# Shaping a minibinder for a Salinivirgaceae isomerase

The target is 1-(5-phosphoribosyl)-5-[(5-phosphoribosylamino)methylideneamino] imidazole-4-carboxamide isomerase, a histidine biosynthesis enzyme from Salinivirgaceae.

Target sequence, possibly a single domain: MIEIIPAIDIINGECVRLKQGDFSQKTTYGLDPVDVAKEFESYGAKKLHIVDLDAAKTGRQKNIETIKRVALSTNLTIDVGGGIKTTAQVENLLNSGIGAVNIGSTALTQPELFINWLNWFGRDRIWLSADVRKEHISINGWQKQTNTNIVKLLKEFTQCGLKTAVITAIERDGMMKGPDIKLYEKINSLFPGLTIIASGGVSARVDLMELDQVGISKAIVGKALYETSQESLNLKTWMKNL

Starting 77-residue minibinder: EKRSRYEQLTSQFKFFSDRIEEFRDFMTDDDLKEFDELKKEFEEAVKNEDDEDELARIFNELVALYIKVKERKREKR

In silico complex, binder last:
Amino acid sequence: MIEIIPAIDIINGECVRLKQGDFSQKTTYGLDPVDVAKEFESYGAKKLHIVDLDAAKTGRQKNIETIKRVALSTNLTIDVGGGIKTTAQVENLLNSGIGAVNIGSTALTQPELFINWLNWFGRDRIWLSADVRKEHISINGWQKQTNTNIVKLLKEFTQCGLKTAVITAIERDGMMKGPDIKLYEKINSLFPGLTIIASGGVSARVDLMELDQVGISKAIVGKALYETSQESLNLKTWMKNL
Amino acid sequence: EKRSRYEQLTSQFKFFSDRIEEFRDFMTDDDLKEFDELKKEFEEAVKNEDDEDELARIFNELVALYIKVKERKREKR
């Protein structure tokens, strides 16, 4: 049974959503992230995925108090990503009461530091976040495609104890066009001990069933949570029927 | 002049210890043993004026315990 992980993005302490990570096209809902998190919890969510877009853009963790309030006001297990580059930043987030941090570009540019964090903070508290286009990693908010292949990266880090990876299919994220099933099937078959959290493209219940059929146990759902149509209520129905 | 990292860690350790205590009924025997050991370790580190990084390490483990126990509470509902 696949677990649905709702996602929120935070700018200036408020819940926001961006189309394909483009800051120029952001949509601000003006919502308190605590209220949104409690609503997802009332639907039966057990986990919450947070991206701190201020930290991702500027490197400064000005939303830590908001994140702490979400963690302490709910029974959700929270993971947080965005702009994490230093040991102090990892420590600040982990000490706020969240379950894990997810690390993107820093894992590529400073892999020895990332491995040290796995050992120092614990393999359950440090996750890889890989934003993938055509099996290659993108960084800097998807503005820079690298030559790093996702399979090669995962091979290196699983040998060093990596247990959890959030893998975002960039071309599917926020587009409601279905997840990249072939990507996840390939990675899951190559790394059976790795917990893969799928991100990007979930638009219908059948998408969750297809991910489940290829062995993915967790999926992040973002865009559907902020739609005001009757289809935006599908998350409540999906949580209830899983 | 400002409140030290040491004072902040001590205050935060007490705050999360109180949160874990609220979840005592959901803790396993291993969780309770870990909790008691972390409290003793932190008290001794403060008494010995151990360096701030050692306090931070112990506190990180306490927060990890808090997360684990919170998850156990959620699973029993």

The target's site combines helical residues, including Leu72, Glu91 and Asn95, with strand residue Thr77 and loops bearing Lys46, Asn75, Gly97 and Arg125. The binder meets it with its first and third helices.

All structures and outcomes here are computed predictions, not measurements. Each trial makes substitutions in the running best binder, and they carry forward only if the design improves.

## Trial 1

Problem: Binder Phe16 and Tyr66 both rest against target Leu72, and Phe16 also meets target Gly97. Do Phe16 to Ser and Tyr66 to Gln make a gain-of-binding variant?

Solution: No, predicted binding falls sharply, and the binder has no reliable placement. Swapping two rings for polar groups probably removes nonpolar cover from target Leu72.

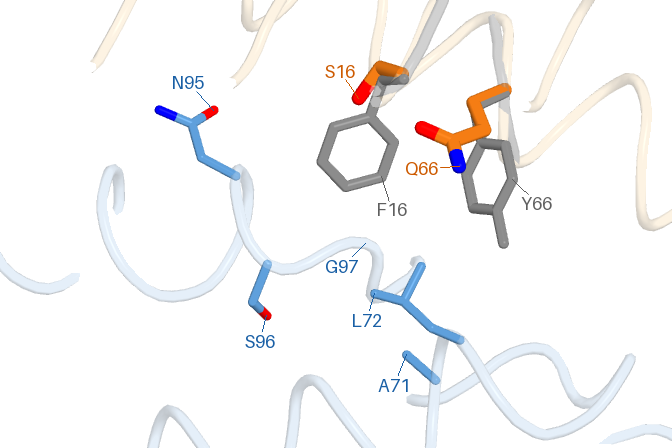
Phe16 to Ser and Tyr66 to Gln on the earlier pose, with old side chains gray, new ones orange, and target residues including Leu72 and Gly97 blue. Here and below, any dashes link polar atoms that lie close in one sampled model; the discussion ignores those that don't recur across predictions.

## Trial 2

Problem: Binder Phe15 also leans on target Leu72. Is binding gained or reduced with Phe15 to Leu?

Solution: Neither; predicted binding is about the same, and Phe15 stays. Leucine only grazes target Lys68 and Leu72. New hydrogen bonds to them from binder Gln12 and Arg19 may compensate, although binder Asn60 loses its bond to target Arg125.

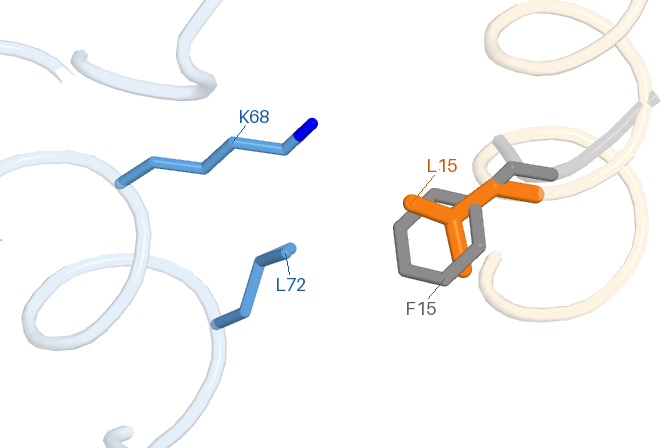
Phe15 to Leu beside target Lys68 and Leu72.

## Trial 3

Problem: Binder Ile67 lies across target Gly97, Ile98 and Gly99, while binder Arg57 has no lasting contact. What do Arg57 to Gln and Ile67 to Leu do to affinity?

Solution: They reduce predicted affinity and leave the pose uncertain. The glycine-rich loop may prefer isoleucine's shape, but either substitution could be responsible.

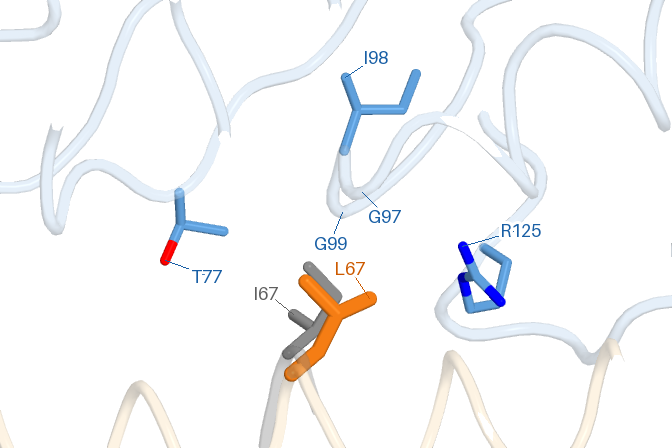
Ile67 to Leu near target Gly97, Ile98 and Gly99.

## Trial 4

Problem: Binder Tyr66 touches target Leu72, and the binder's terminal Arg77 has no regular partner. Should Tyr66 to His with Arg77 to Asn count as a gain?

Solution: No, modelled binding is far weaker, with no dependable pose. As in trial 1, losing tyrosine's broad ring is a plausible cause, though neither trial isolates it.

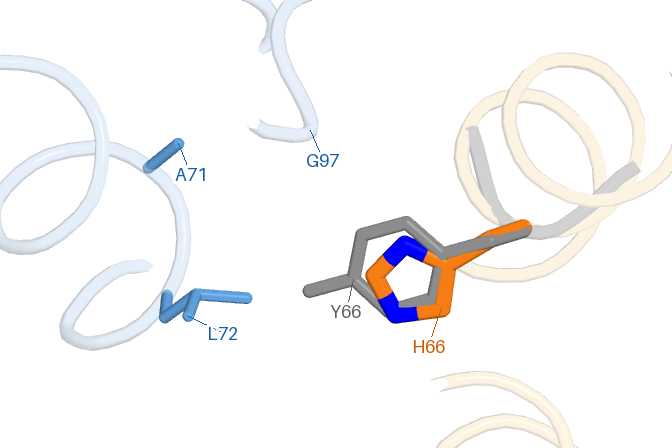
Tyr66 to His on the earlier pose, near target Leu72 and Gly97.

## Trial 5

Problem: Binder Ala56 just brushes target Glu91. Does binding rise or fall with Ala56 to Arg?

Solution: It falls steeply in the prediction, and no convincing pose emerges. Arginine could in principle pair with the glutamate, but its bulk may not fit here.

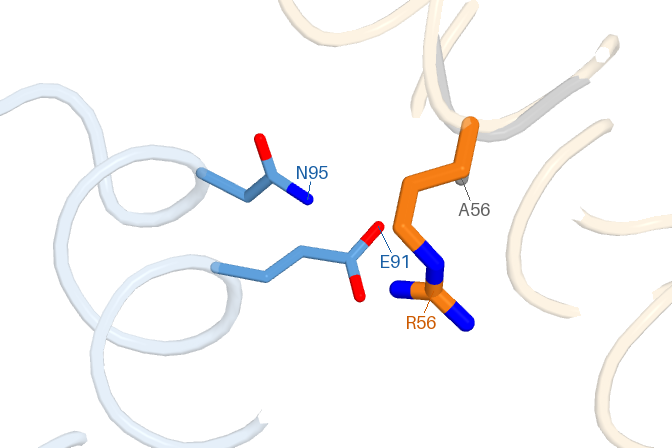
Ala56 to Arg on the earlier pose, near target Glu91 and Asn95.

## Trial 6

Problem: Binder Val63, in the third helix, sits against target Asn95. What does Val63 to Thr do to affinity?

Solution: It raises predicted affinity and joins the running best. Thr63 hydrogen-bonds to target Arg125, while binder Phe16 gains contact with target Asn95 and binder Tyr66 with target Gly97. Threonine likely suits this polar spot because it supplies a hydroxyl while keeping valine's branched shape.

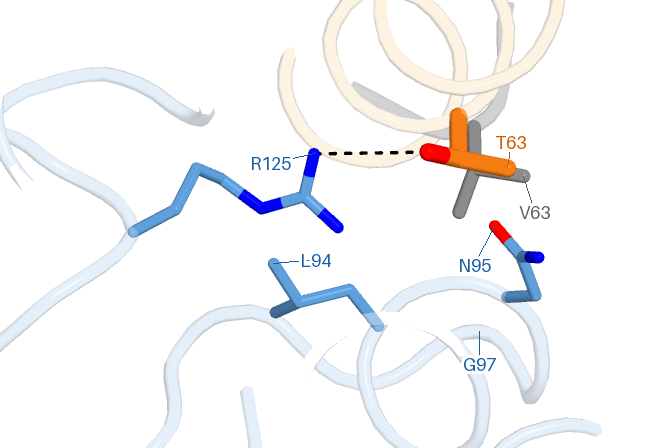
Val63 to Thr among target Asn95, Gly97 and Arg125.

## Trial 7

Problem: Binder Phe16 now meets target Leu72, Asn95 and Gly97, and binder Phe59 shares that asparagine. Is Phe16 to Asn with Phe59 to His a gain-of-binding variant?

Solution: No, computed binding drops heavily and the placement becomes unreliable. The more polar replacements probably cannot reproduce the packing of two phenyl rings.

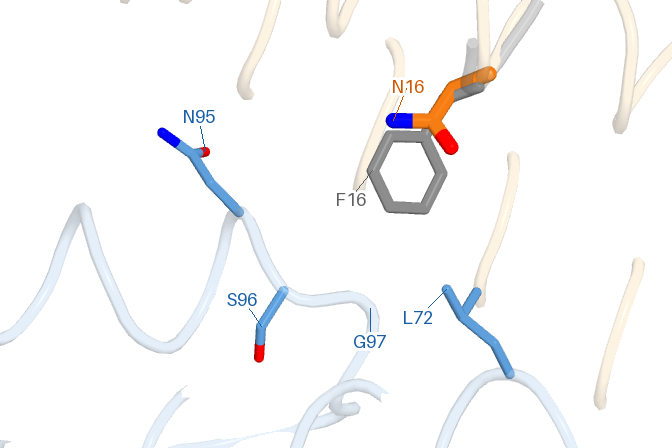
Phe16 to Asn on the earlier pose, near target Leu72, Asn95 and Gly97.

## Trial 8

Problem: Binder Arg74 hydrogen-bonds to target Thr77 and the backbones of target Lys46 and Asn75, close to the target's like-charged Lys47. Is binding gained or reduced with Arg74 to His?

Solution: Reduced, the prediction says. Histidine keeps the bond to target Asn75 and touches neighboring Leu76, but loses the other two bonds, probably through its shorter reach.

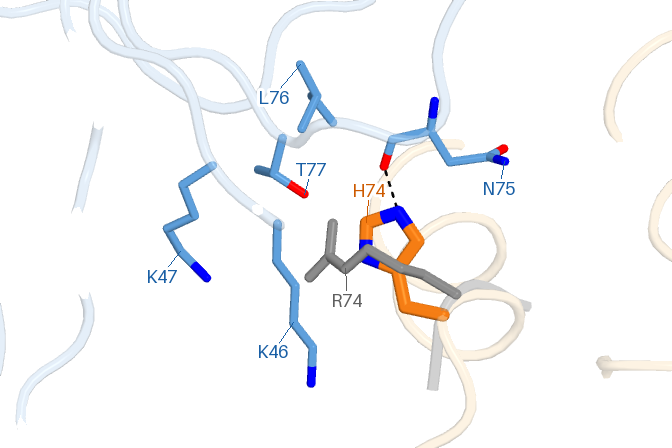
Arg74 to His beside target Lys46, Asn75, Leu76 and Thr77.

## Trial 9

Problem: Binder Ala64 lightly touches target Arg125, and binder Glu75 has no persistent contact. How do Ala64 to Phe and Glu75 to Leu affect affinity?

Solution: They greatly reduce expected affinity, leaving no trustworthy pose. A ring might crowd target Arg125, though the two substitutions' effects cannot be separated.

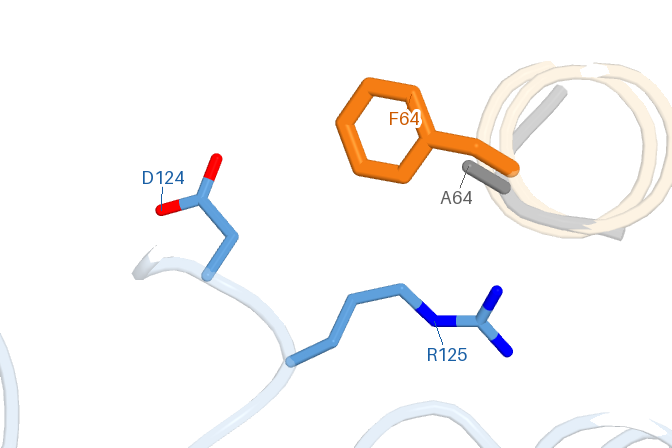
Ala64 to Phe near target Asp124 and Arg125.

## Trial 10

Problem: Binder Phe59 presses on target Asn95, while binder Lys73 skims target Asn75. Do Phe59 to Val and Lys73 to Leu amount to a gain?

Solution: No, the predicted loss is large. Val59 still meets target Asn95, Leu73 has no stable contact, and binder Tyr66 leaves target Gly97. These modest changes do not fully explain the drop.

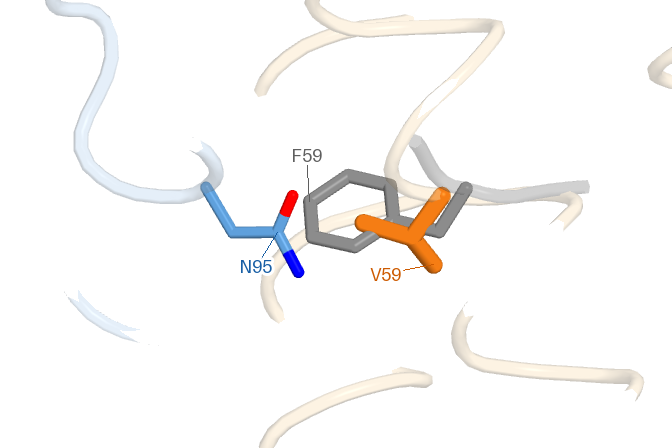
Phe59 to Val beside target Asn95.

## Trial 11

Problem: Binder Ala56 still makes only glancing contact with target Glu91. Is binding stronger or weaker with Ala56 to Phe?

Solution: Weaker, as modelled. The ring reaches target Glu91, Asn95 and Phe121, but binder Asp53 now sits near that like-charged glutamate, and binder Tyr66 loses target Gly97. The bulk may shift the helix unfavorably.

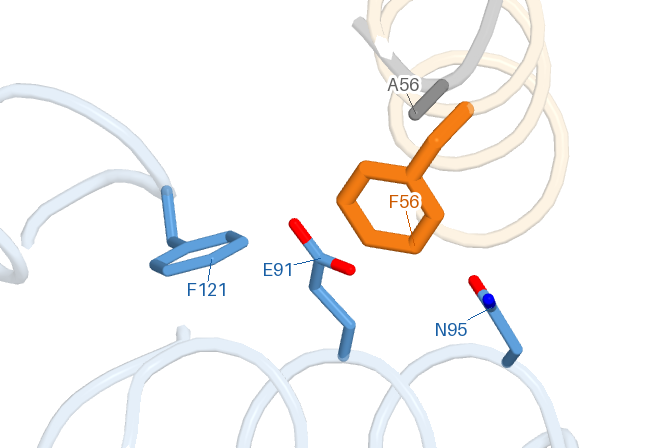
Ala56 to Phe among target Glu91, Asn95 and Phe121.

## Trial 12

Problem: Binder Ala64 grazes target Arg125, and binder Arg74 bonds to target Lys46, Asn75 and Thr77. What do Ala64 to Asp and Arg74 to Asp do to affinity?

Solution: They cut predicted affinity severely, and the pose is unresolved. Despite positive target residues nearby, aspartate cannot donate arginine's hydrogen bonds, which may be part of the cost.

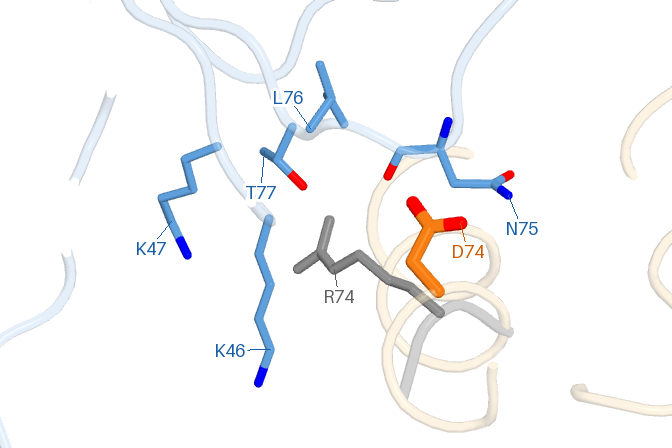
Arg74 to Asp on the earlier pose, near target Lys46, Lys47 and Asn75.

## Trial 13

Problem: Binder Ala56 borders target Glu91, and binder Phe59 covers target Asn95. Should Ala56 to Ile with Phe59 to Ser be considered a gain?

Solution: No, computed binding is much poorer. Ile56 settles against target Glu91 and contacts appear elsewhere, but Ser59 hardly reaches target Asn95. Lost packing at 59, added bulk at 56, or both could be responsible.

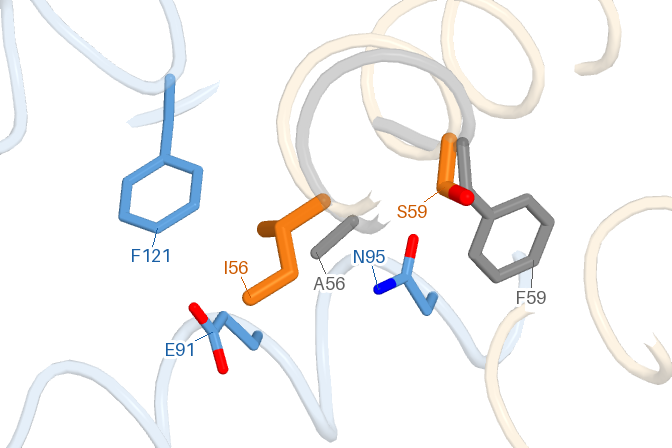
Ala56 to Ile and Phe59 to Ser near target Glu91, Asn95 and Phe121.

## Trial 14

Problem: Ser17 and Arg19, in the binder's first helix, make no sustained target contact. Is binding gained or reduced with Ser17 to Ala and Arg19 to Gln?

Solution: Gained, by prediction, so both enter the running best. Neither new residue engages the target, so contacts do not explain it. Alanine's preference for helices might help.

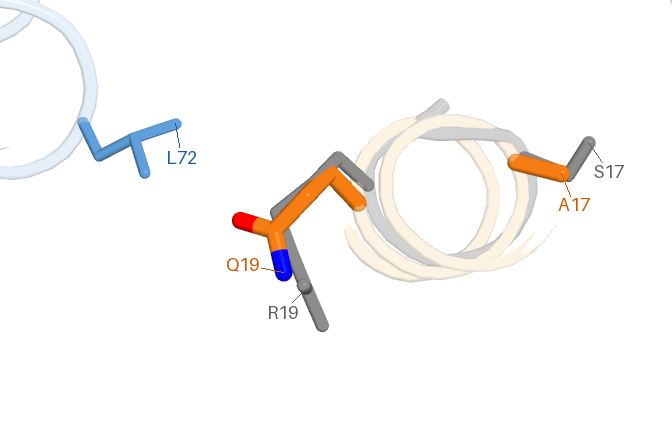
Ser17 to Ala and Arg19 to Gln, shown with target Leu72.

## Trial 15

Problem: Binder Phe59 rests on target Asn95, and binder Arg74 holds target Lys46, Asn75 and Thr77. What happens to affinity with Phe59 to Leu and Arg74 to His?

Solution: Predicted affinity rises, and both carry forward. Leu59 maintains the packing on target Asn95. His74 lies against target Glu41, Lys46 and Asn75 and hydrogen-bonds to the target's Ala45 backbone. Binder Glu71 picks up target Thr77, while binder Phe16 releases target Leu72.

Histidine alone fares worse in trial 8, so its fit may depend on Leu59 or the first-helix substitutions. Neither new residue earns sole credit.

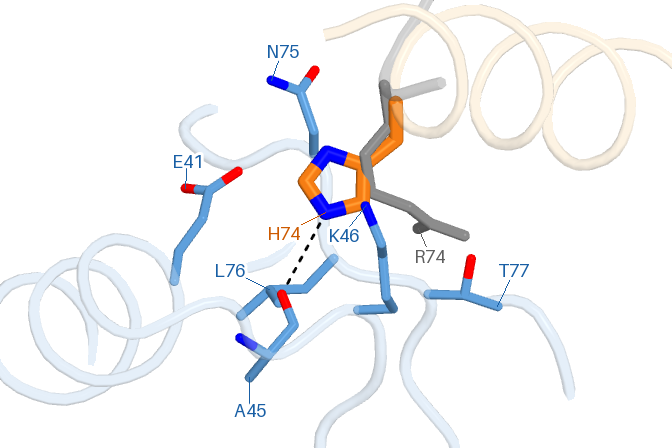
Arg74 to His among target Glu41, Ala45, Lys46 and Asn75.

## Trial 16

Problem: Binder Ala56 remains in faint contact with target Glu91. Is Ala56 to Lys a gain-of-binding variant?

Solution: No, predicted binding is far weaker. Lysine scarcely touches target Glu91, and binder Arg5 loses its salt bridge there. Binder Asn60 loses its bond to target Phe121, and binder Tyr66 its contact with target Gly97. Again, a larger residue seems to disturb the fit.

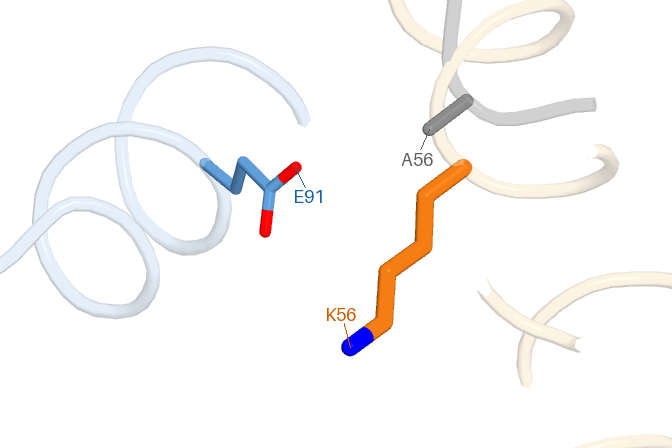
Ala56 to Lys beside target Glu91.

## What this target wants

The overall best comes from trial 15 and is predicted to bind far better than the start. It carries Ser17 to Ala, Arg19 to Gln, Phe59 to Leu, Val63 to Thr and Arg74 to His.

Final sequence: EKRSRYEQLTSQFKFFADQIEEFRDFMTDDDLKEFDELKKEFEEAVKNEDDEDELARILNELTALYIKVKERKHEKR

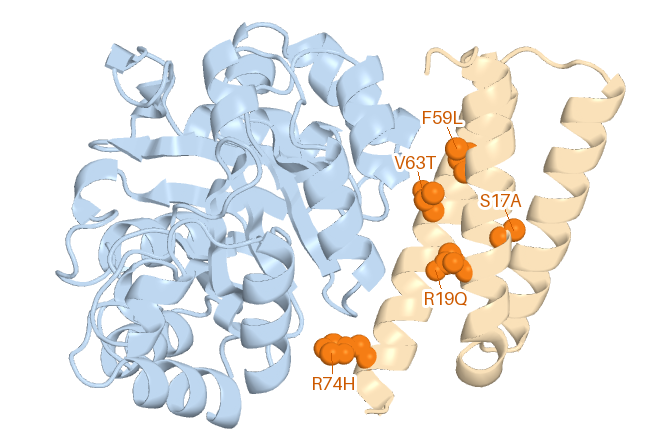
The final complex, with the target pale blue, the binder pale orange and the substituted side chains as orange spheres.

The predictions favor substantial, largely nonpolar side chains over the target's stretch from Asn95 to Gly99, supplied by binder Phe16, Leu59, Tyr66 and Ile67. Binder position 15, beside target Leu72, accepts phenylalanine or leucine.

Around that packing, they favor well-placed polar groups. The clearest is binder Thr63, which bonds to target Arg125 and is the only gain traced to a single substitution. Binder Arg5 pairs with target Glu91, while binder Asn60, Lys70 and His74 bond to the target's backbone, though histidine is favored only alongside other substitutions.

They disfavor enlarging binder Ala56, even with a charge complementary to the target's. More tentatively, since the evidence comes from paired substitutions, they disfavor smaller polar residues at binder positions 16, 59 and 66, a bulky or acidic residue at 64, and an acid at 74.